User: The target is the damage-inducible protein DinB from Rhodobacterales.

Target sequence: MISAEYCRLMARYNSWQNGSLVTAADGLTNADRWKDRGAFFQSIAATLNHLYWADALMLERLKGNPRPEDNIRHSLTSPSDWDEFKTLRSQRNEEIEDWAAQLRDVELCGMLAWYPGDGSTRIEKPKALCAIELFNHQTHHRGQIHAMLTAAGARPEATDLSMLP

Starting nanobody, numbered sequentially: QVQLVESGGGLVQAGGSLRLSCAASGRTDSINVMGWFRQAPGKEREFVAVVFVRIGMTDYAHSVKGRFTISRDNAKNTVYLQMNSLKPEDTAVYYCAVALVIKPYSEMDYWGQGTQVTVSS

Co-folded model of the target and the binder:
């Protein structure tokens, strides 16, 4: 299905692309980052927060934590301080890269199980599928953020995976 | 302009339930976030629960998750807070608040006057 080397590549791509979008958003005012631009989560800032917390939850599942929502709360509106968000996003990028760096191919043959935060039935899925979803979900929401940034006049870097430094 | 009127507060014994209501009037078609905050004497106002109107998502403070439920009657522009398994530490003035866009809860656009909830042991 996928290899540990694929995960390492995609973790590097995610760090590059997340950095590109954060740099572009850093050039906007706080009001512009929170402005309703018609996206599913309305704004650049809310979508960035969603992605940050979703990454946190998915990474904990990939590390084998079956109840990540006991200690992690998803929020569209927190962190509210932009400098704090930049620090947290950068730390999350490093955590994803560290996870991928330690990953072995054999670990991707197994299953993950976790309990959804809404109290529903235990979920069990292939670990490889969960790893694909982490990277696919990141790219999905980065597309939304990229569109909002370019509409706001910001200029993110190129997005082609083949241009990864 | 949005006006908010809370109701449903009162005195209740620990373990009991109350249902708060907040009716919004005025230019309600632009409301995107509706929710509840509370302030105990001598403390700062704190987030309790919100609903993101267009997408239907809810968010709860950790201290009330599992005990409180926020819901909305779209036709009446009314948000409700069902409070179950009440504890003395839930005693506070409860405020309804709305925002016209998704943004940090400290920046809510309109506030009600509040309704007292007192939970006796």
């Amino acid at each position: 299905m996928i290899s540990a080397e694929y995960c390492r590549l995609m973790a590097r791509y995610n760090s590059w692309q997340n950095g590109s979008l954060v740099t572009a958003a850093d050039g906007l005012t706080n009001a512009d980052r929170w402005k309703d631009r018609g996206a599913f989560f309305q704004s650049i800032a809310a979508t960035l927060n969603h992605l940050y917390w979703a990454d946190a939850l998915m990474l904990e599942r990939l590390k084998g934590n079956p109840r990540p929502e006991d200690n992690i709360r998803h929020s569209l509106t927190s962190p509210s301080d932009w400098d704090e968000f930049k620090t947290l996003r950068s730390q999350r990028n490093e955590e994803i890269e560290d996870w991928a760096a330690q990953l072995r191919d054999v670990e991707l043959c197994g299953m993950l199980a976790w309990y959804p935060g809404d109290g529903s039935t235990r979920i069990e899925k292939p670990k490889a599928l969960c790893a694909i979803e982490l990277f696919n979900h990141q790219t999905h929401h980065r597309g939304q953020i990229h569109a909002m940034l370019t509409a706001a006049g910001a200029r993110p870097e190129a997005t082609d995976l083949s241009m990864l430094p | 302009q949005v006006q908010l009127v809370e109701s449903g507060g009162g005195l209740v014994q620990a373990g009991g339930s109350l249902r708060l209501s907040c009716a919004a009037s005025g230019r309600t078609d632009s409301i995107n976030v509706m929710g509840w905050f509370r302030q105990a004497p001598g403390k700062e106002r704190e987030f309790v629960a919100v609903v993101f109107v267009r997408i239907g998502m809810t968010d709860y403070a950790h201290s009330v998750k599992g005990r409180f439920t926020i819901s909305r009657d779209n036709a009446k522009n009314t948000v409700y807070l069902q409070m179950n398994s009440l504890k003395p530490e839930d005693t506070a003035v409860y405020y309804c608040a709305v925002a016209l866009v998704i943004k940090p809860y400290s920046e809510m656009d309109y506030w009600g006057q509040g309704t007292q909830v007192t939970v006796s042991s």

Expert: Every structure and binding outcome here comes from computation, not experiment.

User: What is the net effect on binding of P104->Y in the nanobody's CDR3?

Expert: A large predicted loss. P104 rests against the target's W34 and S80, while the tyrosine variant has no reliable pose. Proline is compact and restrains the backbone, so the loop may depend on that shape.

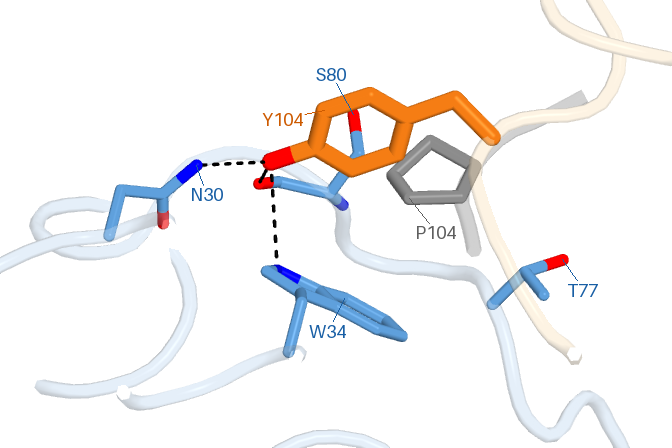
P104->Y near the target's W34 and S80, with the old side chain gray, the new one orange and target residues blue. Each close-up shows one of several predicted models, with close polar atoms joined by dashes; the discussion ignores those that don't recur across predictions.

User: True or false: N32->I, F52->N, I55->T and I102->V together would outperform the template, our best design so far.

Expert: False, they are predicted to do far worse. In the template, CDR1's N32 and the backbone of CDR3's I102 hydrogen-bond to the target's Q42. In CDR2, F52 lies against the target's L76 and T77, and I55 against its F40 and F41. The mutations remove a polar group and shrink three hydrophobic side chains. No convincing pose emerges, and none can be singled out.

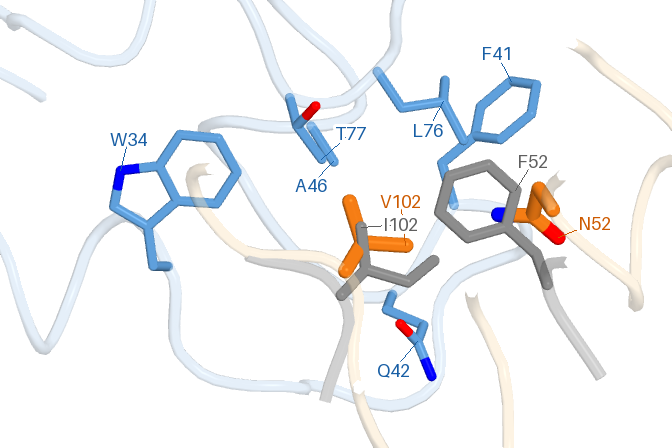
I102->V and F52->N near the target's Q42, L76 and T77.

User: With N32->K, F52->L, V101->P and P104->S, is the complex more or less stable?

Expert: Much less stable in the model, with no dependable pose. Four contact residues change at once, including V101, which meets the target's D36. Moving the proline could reshape CDR3, but the cause is unresolved.

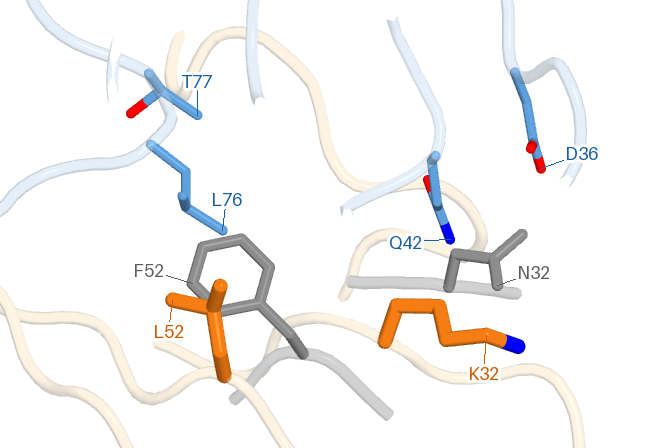
F52->L and N32->K near the target's Q42, L76 and T77.

User: What does K103->A in CDR3 do to binding?

Expert: It brings a large predicted loss and leaves the pose uncertain. K103 only grazes the target's W34 and T77, so its contacts don't explain this.

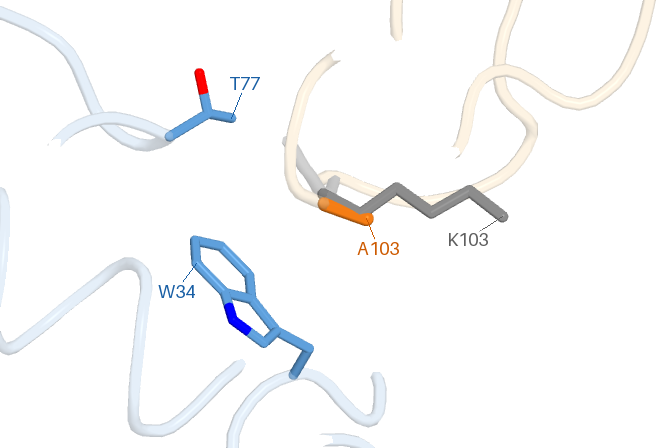
K103->A near the target's W34 and T77.

User: True or false: R54->K, I55->L, K103->R and P104->K would beat the template.

Expert: False, the prediction is far worse, without a credible pose. CDR2's R54 only brushes the target's D36, and three swaps are conservative. Losing P104 is a suspect, though it isn't isolated here.

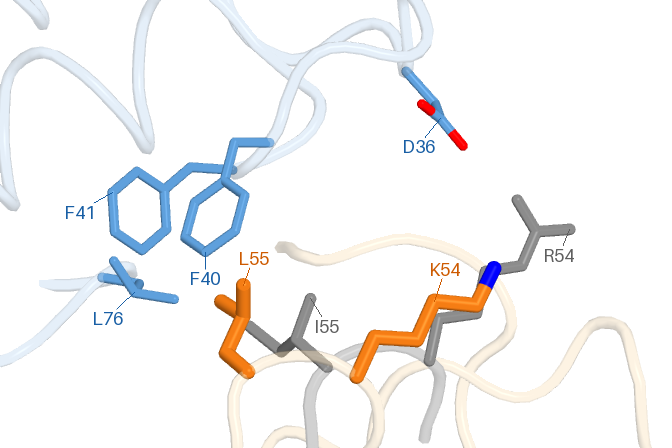
I55->L and R54->K near the target's D36, F40 and F41.

User: Would P104->N make the complex more or less stable?

Expert: Much less stable, as computed. No trustworthy pose replaces proline's fit against the target's W34 and S80. Since small asparagine fares as poorly as tyrosine, the proline ring probably matters beyond its size.

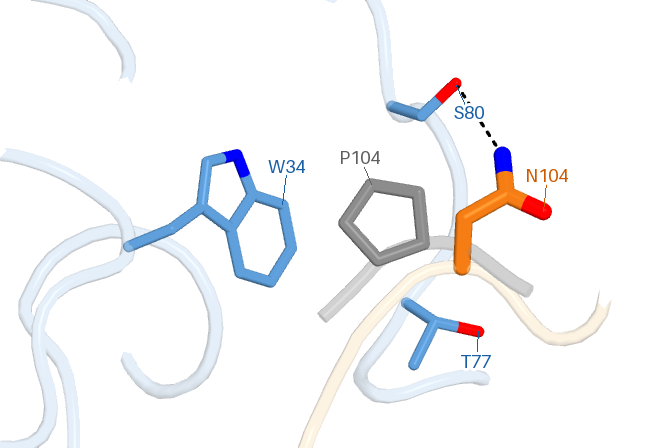
P104->N near the target's W34, T77 and S80.

User: What is the net effect of I102->K?

Expert: A large expected loss, with no settled pose. I102 nestles against the target's Q42 and L76, and lysine would probably put a charge where a hydrophobic group belongs.

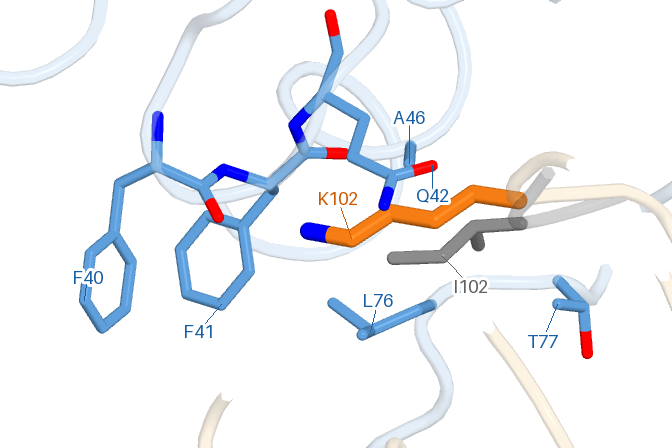
I102->K overlaid on the template's pose, near the target's Q42 and L76.

User: True or false: F52->Y would outperform the template.

Expert: True, by a wide predicted margin. Phenylalanine touches the target's L76 and T77. Tyrosine keeps the L76 packing and adds a hydrogen bond to that residue's backbone, plausibly through its hydroxyl. The binder's F47 and D59 also gain packing against the target's R73, and D59 bonds to the backbone of its H74. This becomes the template.

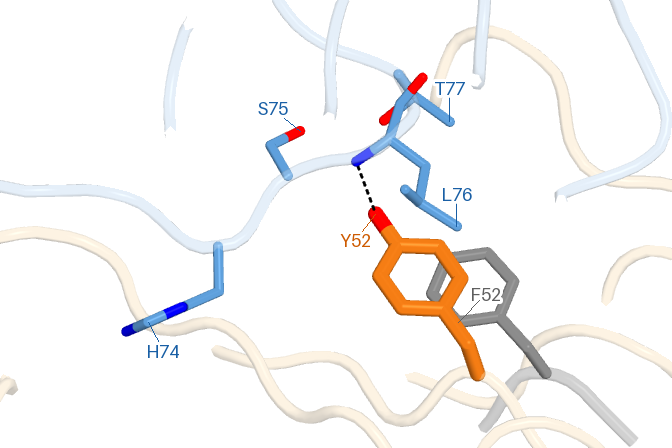
F52->Y near the target's S75, L76 and T77.

User: With I102->L, is the complex more or less stable?

Expert: More stable in the model. The backbone bond to the target's Q42 goes, but leucine keeps the Q42 and L76 packing and also reaches W34 and T77, so its branching may fit better. The binder's R54 and K65 gain salt bridges to the target's D36 and E69, though P104 and Y105 lose some packing. The template now carries Y52 and L102.

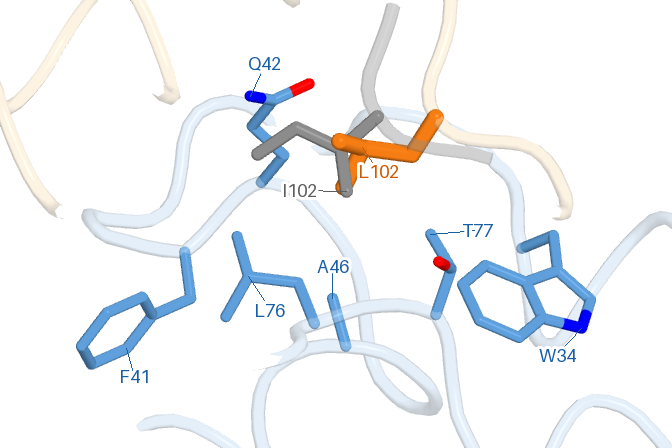
I102->L near the target's W34, Q42, L76 and T77.

User: What is the net effect of Y52->I, R54->S, I55->L and P104->S?

Expert: A large predicted loss, with no reliable pose. The changes remove the side chains that bond to the target's L76 backbone and D36, alter the one facing F40 and F41, and drop the proline. Any could contribute.

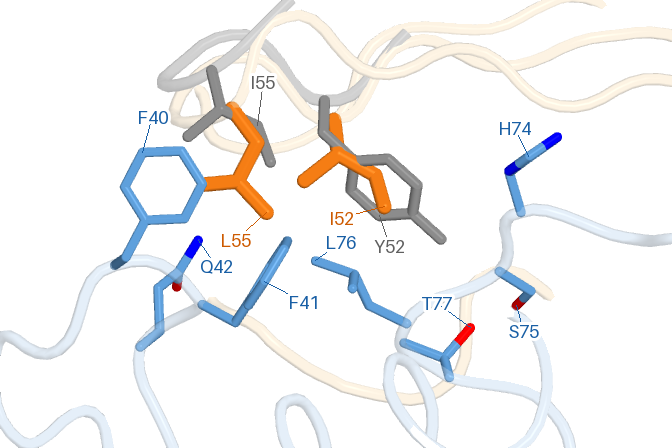
Y52->I and I55->L overlaid on the template's pose, near the target's F40, F41 and L76.

User: True or false: N32->F would improve on the template.

Expert: False, it is expected to bind far worse, and no clear pose appears. Phenylalanine cannot make asparagine's hydrogen bond to the target's Q42, which may matter in this template.

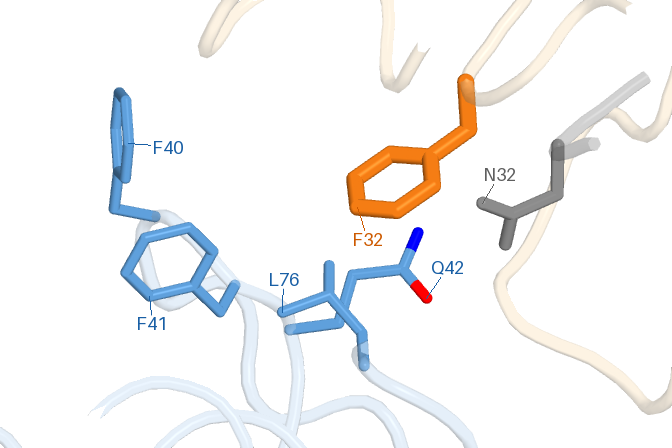
N32->F near the target's F41 and Q42.

User: Does Y105->H in CDR3 make the complex more or less stable?

Expert: Less stable, by prediction. Tyrosine hydrogen-bonds to the target's S75, whereas the shorter histidine bonds to and leans on T77. The binder's M57 loses contact with the target's F41 and H74, and K65 loses its salt bridge, which may outweigh the new contacts.

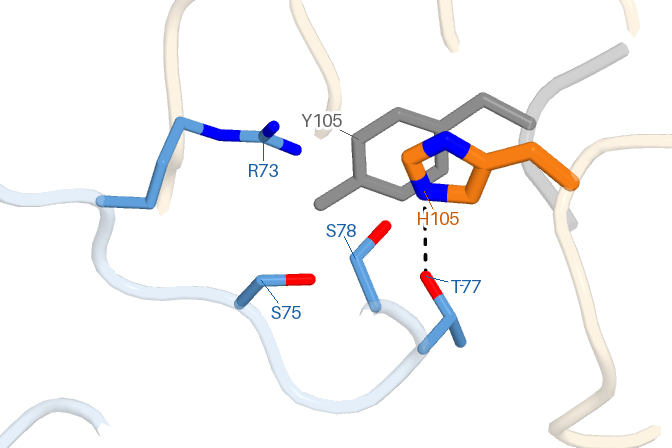
Y105->H near the target's S75 and T77.

User: What does L100->H, also in CDR3, do to binding?

Expert: It causes a large computed loss. Neither residue holds a steady target contact, so the effect is presumably indirect. Some contacts appear elsewhere, but the binder's N32 bond and R54 packing with the target's Q42 vanish, as does K65's salt bridge.

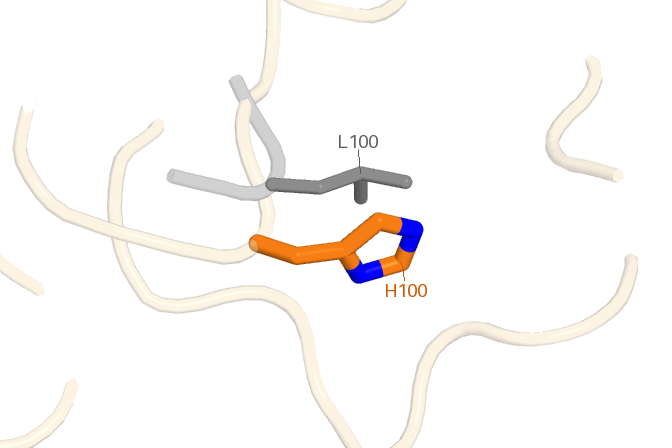
L100->H, with no target residue close enough to draw.

User: True or false: N32->D would outperform the template.

Expert: False, it is predicted to fall far short. Aspartate keeps the hydrogen bond to the target's Q42, so that bond alone isn't enough. The binder's R54 loses its D36 salt bridge and Q42 packing, and M57 leaves F41. The added charge may disturb R54.

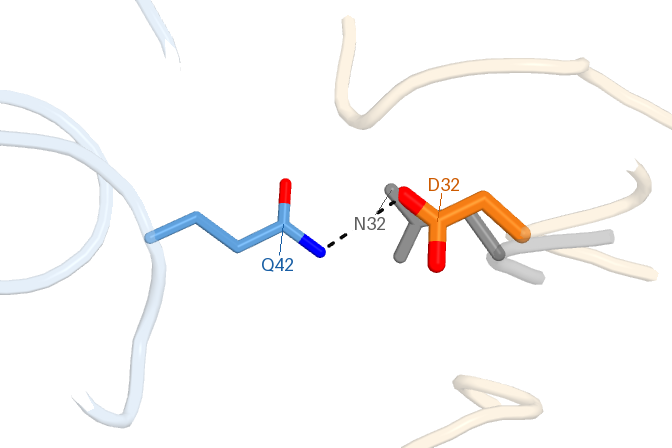
N32->D beside the target's Q42.

User: With N32->F, L100->H, Y105->H and S106->D together, is the complex more or less stable?

Expert: More stable in the model, and this becomes the template. F32 packs against the target's Q42 instead of bonding to it, while the backbones of H100 and L102 now hydrogen-bond there. H105 trades the target's S75 for packing and a backbone bond with S80. In CDR3, S106 has no steady contact, but D106 bonds to the target's T77. The binder's R54 loses its salt bridge.

Three of these mutations are predicted to hurt alone, so they seem to depend on their context, perhaps through a rearranged CDR3. S106->D is never tried alone and can't take the credit.

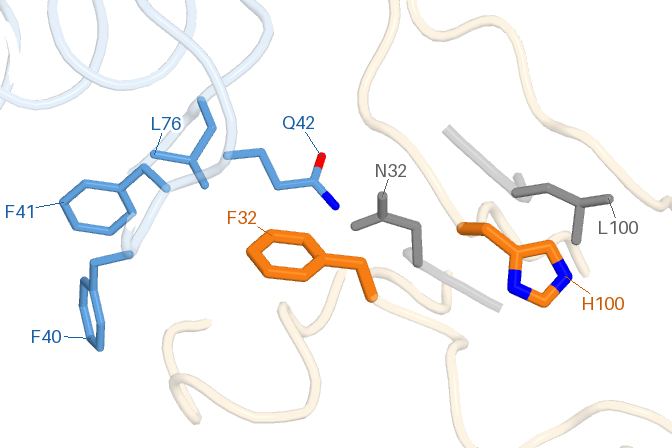
N32->F and L100->H near the target's F40, F41, Q42 and L76.

User: Which design is best overall, and what does this target want?

Expert: The best carries N32->F, F52->Y, L100->H, I102->L, Y105->H and S106->D. It has a confident modelled interface and is predicted to bind far better than the start.

Final sequence: QVQLVESGGGLVQAGGSLRLSCAASGRTDSIFVMGWFRQAPGKEREFVAVVYVRIGMTDYAHSVKGRFTISRDNAKNTVYLQMNSLKPEDTAVYYCAVAHVLKPHDEMDYWGQGTQVTVSS

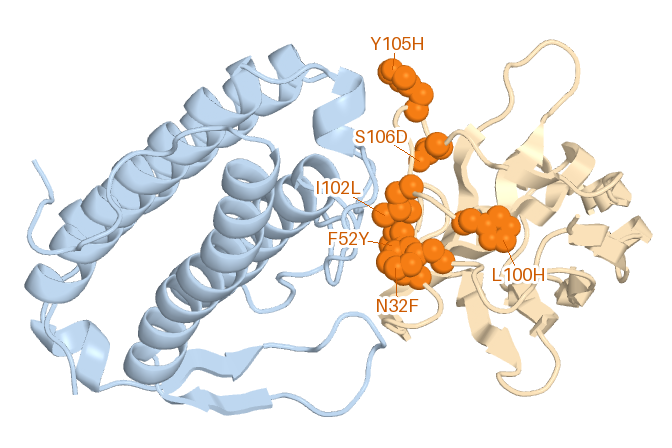
The final complex, with the target pale blue, the binder pale orange and mutated side chains as orange spheres.

The predictions favor a binder that grips the target's loops at Q42 and from R73 to S80. At binder position 52 they favor tyrosine, which both packs against the target's L76 and bonds to its backbone. At 102 they favor hydrophobic leucine, and at 104 proline, beside the target's W34 and S80. The best design also keeps hydrophobic I55 against the target's F40 and F41, and acidic D59 paired with its R73, though neither is tested alone.

They favor F32, H100, H105 and D106 as a set, with CDR3 backbone bonds to the target's Q42 and S80. They disfavor introducing F32, H100 or H105 singly, aspartate at 32, lysine at 102, alanine at 103, and replacing P104.